User: How does this starting minibinder sit on its target, a metal-binding protein from Metallosphaera?

Target: MAKEESKYSREAEKAVKEGRVIELRTREGGPPLFVFMAREKGSHRDHIVGPTSCDCEYFLFHGILEGEGSCIHIQAYNIASRNESFRKIVVKREELKEILTEIFAYGKSLKLRKLISSR

Starting design: SMRALVEKVMRLVRKAVAAVKRLRERGEATRESVAKVISDVFFDNIGTIQTPVIHYLILKLLKGEVNEDEAREYLRRLLRVTGVFTEEEMQ

Here is the predicted structure of the unmutated complex.
């Protein structure tokens, strides 16, 4: 089926459908943070993502150094943004910091997964 | 300006590198304590630039794999790719 949808990775579309593109806002206010959540199984990392940037190795090496642009995580962000289909979670500022710390230290945030499972 | 934003980010990167070095000197550097320093730098910049470059640059500078001039060039490229500044503004 040749269609305009083919300009986005099927993996990006699947991540959005599975609710793995997360919008985190703090109760205290301020700009949101967006996280691409890895599947529970496997070695892939959670990634901090936006409309034009990501912390994944593909973006860091190909997007910035080679100008290649978009990784699947950025694609997923833009699908979710256009379709208004982010999974939205409100947390305390310290919880957001804990999520970031876990992503940076361990690659995945257990706190984020607990928040999702309780909602 | 582009130069001013790059230097603002570099000041935060240097602050984080110095903080990690102090943790190492005190024998207090762990995966988590280093990550916490980096998270603190991110919150100082929330709403300006996504911090994936800051995390990468801090680690590369700590390992001696890049110097500050190389880090500045990487930041310029990041800002160009993300569309924060036009090509004219990048001059």

Advisor: Binder helix 2 lies along a target helix, with Ala35 and Ile38 against target Phe104, and Phe42 and Phe43 against target Leu100. Binder helices 3 and 4 cover a hydrophobic patch around target Phe59, Leu60 and Ile64. All structures and binding outcomes here are computational estimates, not measurements. Each design is compared with the baseline, the best one so far.

User: What does H55R do in helix 3?

Advisor: It outperforms the start by a wide margin in silico and becomes the baseline. Like histidine, arginine rests against target Phe104, but it also hydrogen-bonds to that residue's backbone. Its longer reach plausibly allows this bond, which seems to outweigh the like charge of nearby target Arg45.

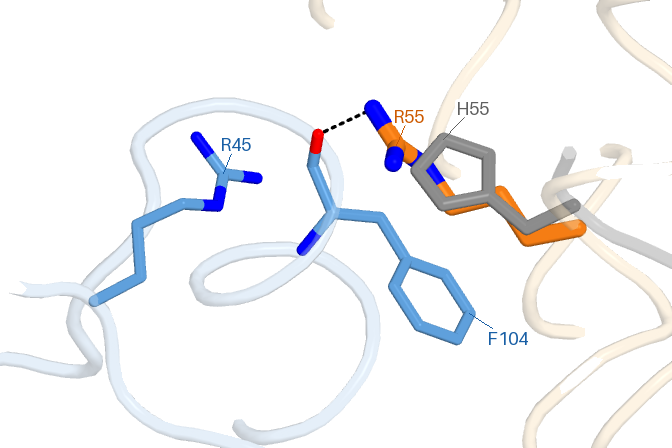
H55R beside target Arg45 and Phe104, with the old side chain gray, the new one orange and target residues blue. Each close-up shows one of several predicted models, with close polar atoms joined by dashes; the text counts only contacts that most of the models share.

User: And I46M/I49S, in the loop after helix 2?

Advisor: The calculation strongly disfavors it. Binder Ile46 touches target Pro31 and Leu33, whereas methionine finds no steady partner. Binder Ser49 only grazes target Ser53, without isoleucine's backbone hydrogen bond. Either substitution could be loosening the loop.

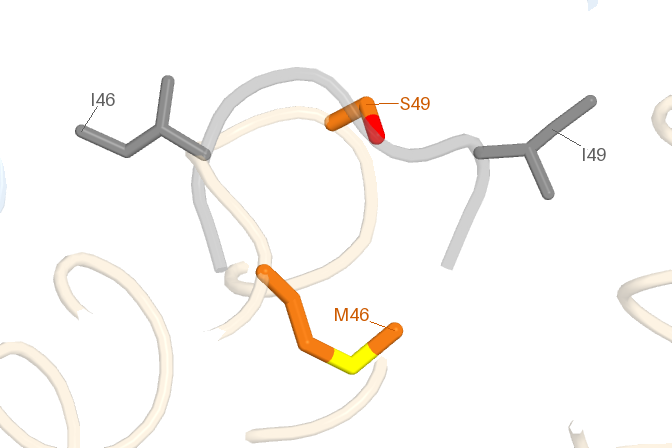
I46M/I49S, with the old binder laid onto the new pose.

User: How about S39T/P52E, in helices 2 and 3?

Advisor: This design underperforms badly in silico. The pose shifts, and position 39 loses its hydrogen bond to target Thr101. Glutamate meets target Ile48, giving up proline's contacts with target Ser53, Cys54 and Asp55. Repulsion from that aspartate may contribute.

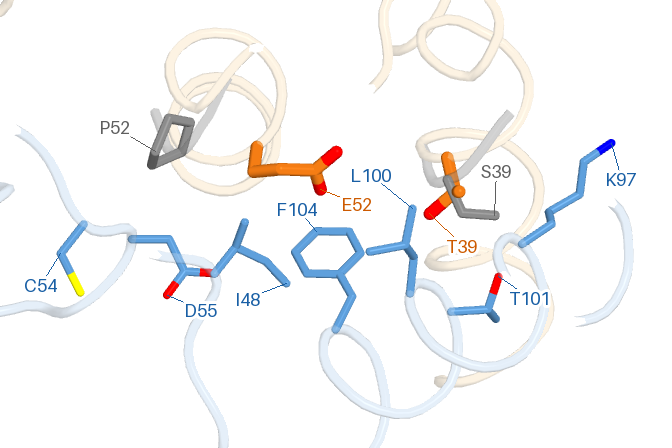
S39T/P52E with target residues including Ile48, Asp55 and Thr101.

User: What about S39N/F43E, both in helix 2?

Advisor: It is heavily disfavored by the calculation. Asparagine keeps the hydrogen bond to target Thr101 but loses serine's packing. Glutamate forms a salt bridge with target Lys97, while binder Asp40 loses its own, and phenylalanine's contacts with target Arg93, Leu96 and Leu100 disappear. Uncovering those leucines is probably costly.

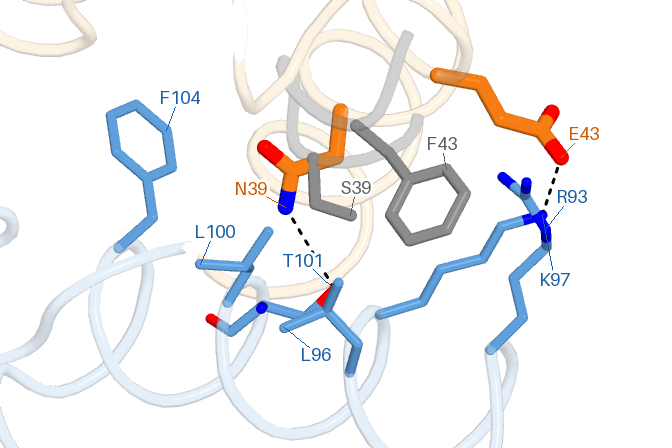
S39N/F43E facing target Leu96, Lys97, Leu100 and Thr101.

User: What happens with I38V/R55H?

Advisor: It falls far below the baseline in silico. Valine, in helix 2, still touches target Phe104, as does histidine, but arginine's hydrogen bond is gone. Since H55R alone helps, reversing it likely explains much of the drop.

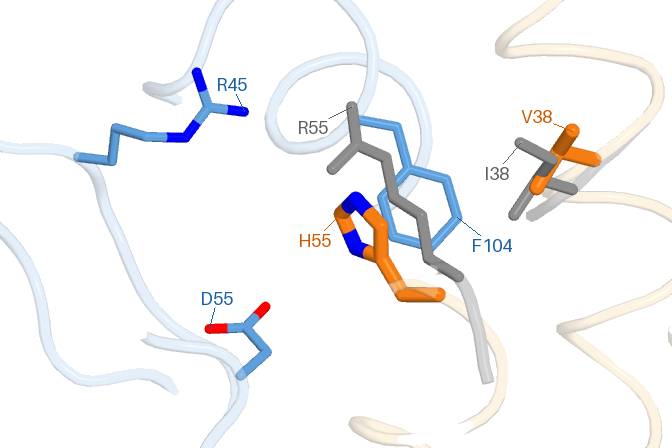
I38V/R55H with target Arg45, Asp55 and Phe104.

User: And F42I/F43V, in helix 2?

Advisor: The calculation favors it, and both substitutions join Arg55 in the baseline. Isoleucine keeps target Leu100 and Phe104 while releasing Leu33 and Ile48. Valine retains phenylalanine's partners and adds a backbone hydrogen bond to target Arg93, and binder Asp44 gains a salt bridge with target Lys97. Smaller hydrophobic side chains may let the helices settle together, though neither can be credited alone.

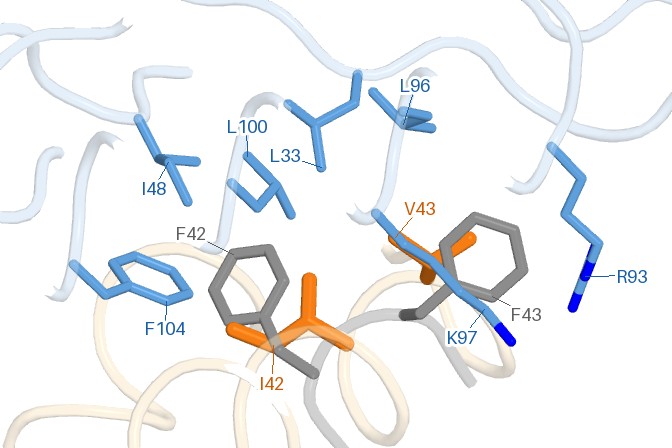
F42I/F43V against target Arg93, Leu96, Lys97, Leu100 and Phe104.

User: How does S39A/P52Y fare?

Advisor: It ties in silico, so the baseline stays. Alanine packs against target Thr101 without serine's hydrogen bonds. Tyrosine keeps proline's partners and adds target Val49. Gains and losses may cancel, or both may be minor.

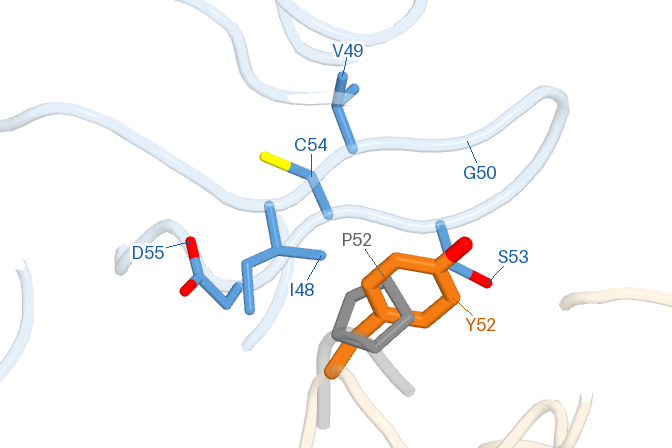
P52Y among target Ile48, Val49, Ser53, Cys54 and Asp55.

User: What of Y74F/T82A, in helix 4?

Advisor: The calculation finds little difference. Phenylalanine stays on target Ile64 but loses tyrosine's contact with target Leu65 and its hydrogen bond to the target Leu60 backbone. Alanine touches target Thr52 as threonine does. Neither hydroxyl appears essential.

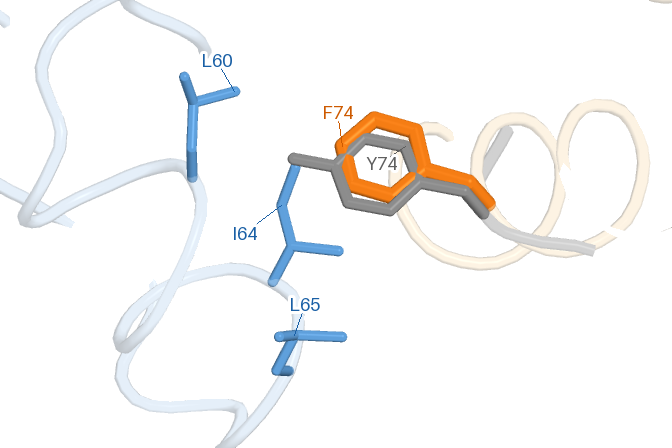
Y74F beside target Leu60, Ile64 and Leu65.

User: And V43D/Y56M, in helices 2 and 3?

Advisor: It underperforms severely in silico, and no reliable binding arrangement emerges. In the baseline, binder Val43 meets target Leu96 and Leu100, and binder Tyr56 meets target Leu60. Burying a charge against leucines is a plausible problem, but methionine may share the blame.

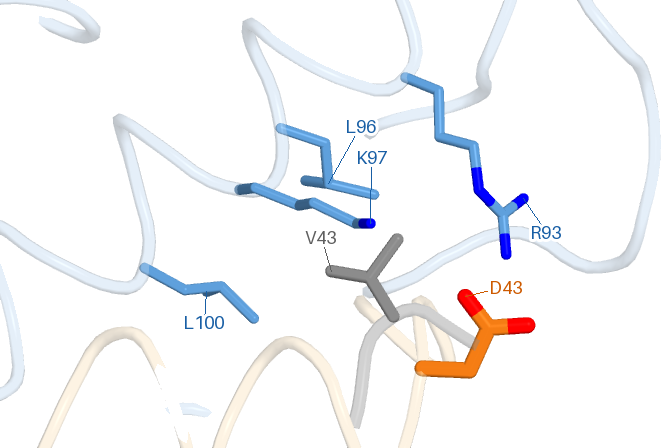
V43D laid onto the earlier design's pose, near target Arg93, Leu96, Lys97 and Leu100.

User: What does V43W/R77F give, in helices 2 and 4?

Advisor: The calculation strongly disfavors it and cannot place the binder with confidence. Tryptophan may be too bulky for a site that accepts valine or phenylalanine. Replacing binder Arg77, which lies against target Leu65 in the baseline, could also matter.

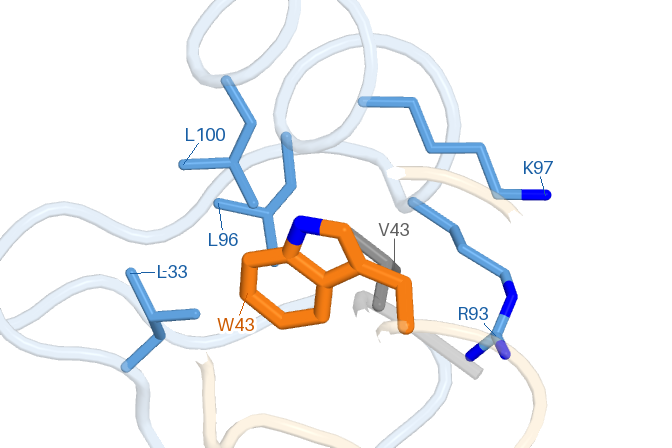
V43W laid onto the earlier design's pose, near target Leu33, Leu96 and Leu100.

User: How about S39A/D44E, in helix 2?

Advisor: It comes out level in silico. Alanine again gives up the hydrogen bonds to target Thr101. Glutamate merely brushes target Arg93, whereas aspartate forms salt bridges with both target Arg93 and Lys97. These polar links look dispensable.

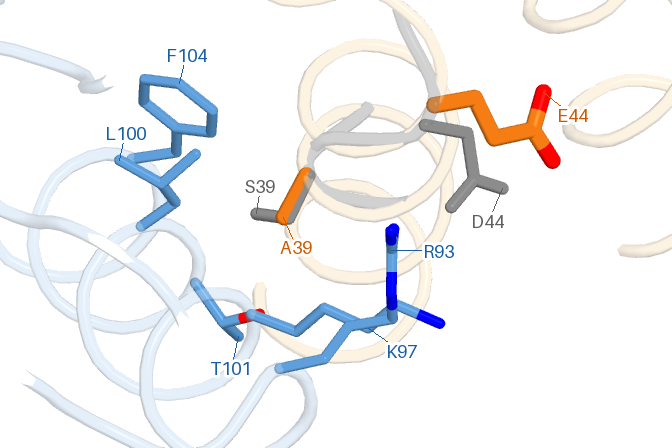
S39A/D44E with target Arg93, Lys97 and Thr101.

User: And R31I/I46W, in helix 2 and the loop?

Advisor: The calculation has no clear preference. Isoleucine keeps arginine's contact with target Ala105 but not Tyr106. Tryptophan still covers target Pro31 and Leu33 and adds a hydrogen bond to the target Pro32 backbone, so this site seems to have room for bulk.

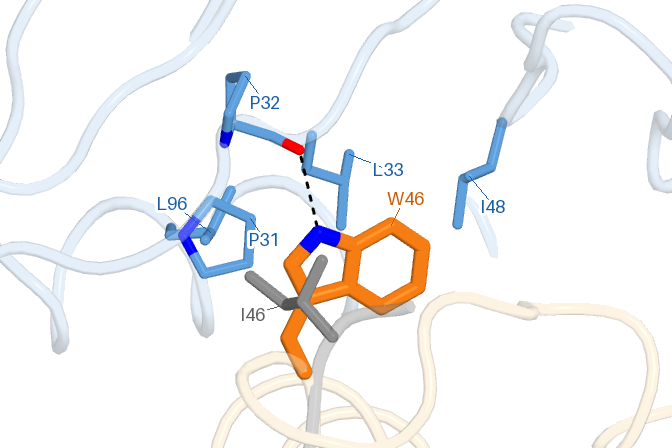
I46W beside target Pro31, Pro32 and Leu33.

User: What about R31F/I49T?

Advisor: It roughly matches the baseline in silico. Phenylalanine likewise holds target Ala105 and loses Tyr106. Position 49 loses its backbone hydrogen bond to target Ser53, but binder Gln50 gains bonds to target Thr52 and Ser53, perhaps compensating.

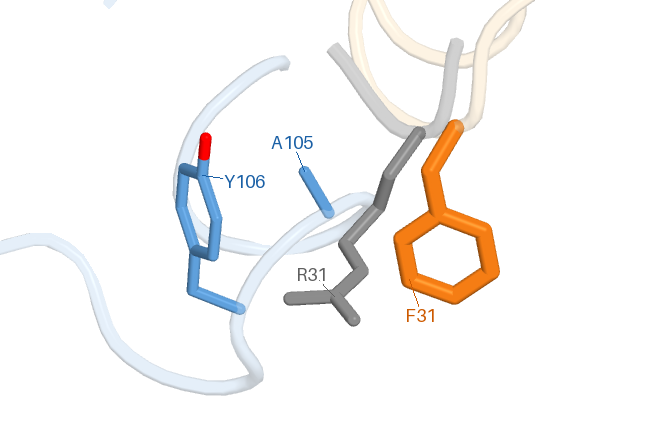
R31F next to target Ala105 and Tyr106.

User: How does L5Y/L78F do, in helices 1 and 4?

Advisor: It outperforms the baseline in silico, and both substitutions carry forward. Position 5 has no steady target contact before or after. At 78, leucine touches target Phe59 and Ile64, and phenylalanine additionally reaches target Ser53 and Leu60. Fuller coverage of this hydrophobic patch is the likelier explanation, although no design separates the pair.

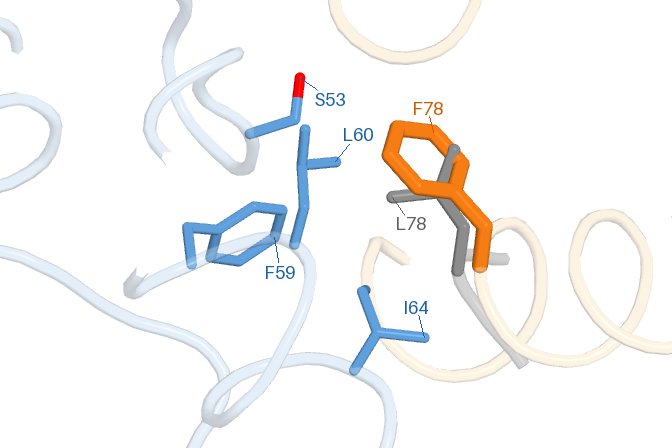
L78F among target Ser53, Phe59, Leu60 and Ile64.

User: What does S39T do alone?

Advisor: The computed outcome is essentially unchanged. Threonine preserves serine's hydrogen bonds to target Thr101 and adds contact with target Lys97. This points toward glutamate as the trouble in S39T/P52E, though the baseline differs.

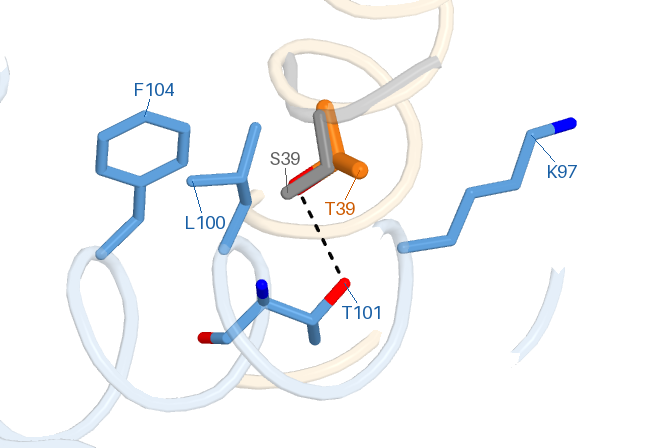
S39T near target Lys97, Leu100, Thr101 and Phe104.

User: And Y74F/T86S?

Advisor: It is neither favored nor disfavored by the calculation. Phenylalanine lies against target Leu60 and Ile64, again losing tyrosine's hydrogen bond at no evident cost. Loop position 86 has no lasting target contact with either side chain.

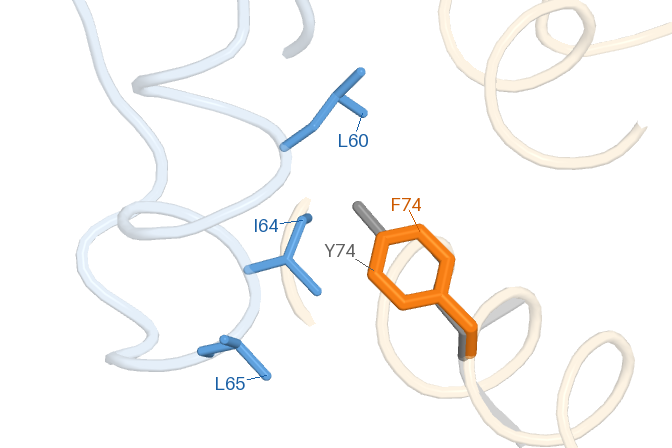
Y74F with target Leu60, Ile64 and Leu65.

User: What about I46V, in the loop?

Advisor: It draws even in silico, leaving the baseline in place. The shorter valine keeps target Pro31 and loses Leu33, suggesting that the latter contact matters little.

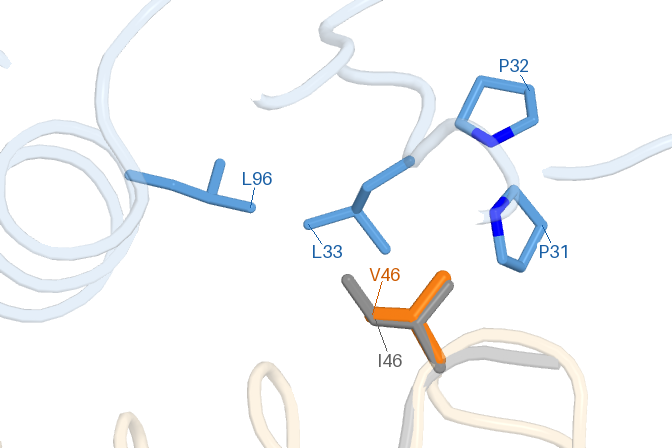
I46V near target Pro31, Pro32, Leu33 and Leu96.

User: Which design is best overall, and what does this target want?

Advisor: The design carrying L5Y/F42I/F43V/H55R/L78F far outperforms the start in silico, with a confidently predicted interface.

Its sequence: SMRAYVEKVMRLVRKAVAAVKRLRERGEATRESVAKVISDVIVDNIGTIQTPVIRYLILKLLKGEVNEDEAREYLRRFLRVTGVFTEEEMQ

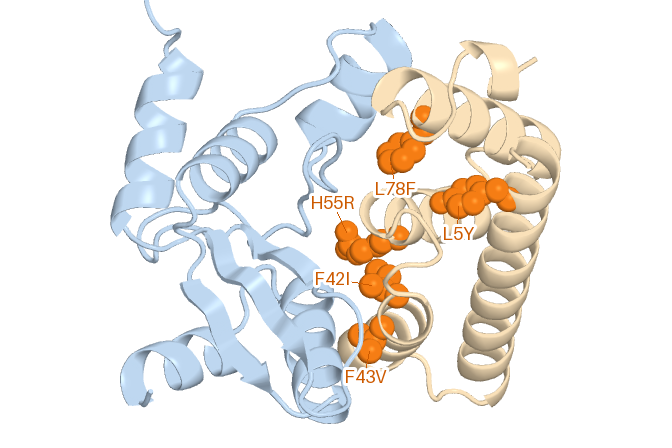
The whole final complex, with the target pale blue, the binder pale orange and the side chains that differ from the start as orange spheres.

The predictions favor arginine at binder position 55, reaching the backbone of target Phe104, the only gain traced to a single substitution. They also favor compact hydrophobic residues at 42 and 43 together, against target Leu96, Leu100 and Phe104, and probably an aromatic ring at 78, against target Phe59, Leu60 and Ile64.

Binder positions 31, 39, 44, 74 and 82 tolerate some variation, and 46 accepts isoleucine, valine or tryptophan. The calculation disfavors designs with an acidic residue at 43 or 52, tryptophan at 43, or the loop pair I46M/I49S, though each of these warnings comes from paired substitutions.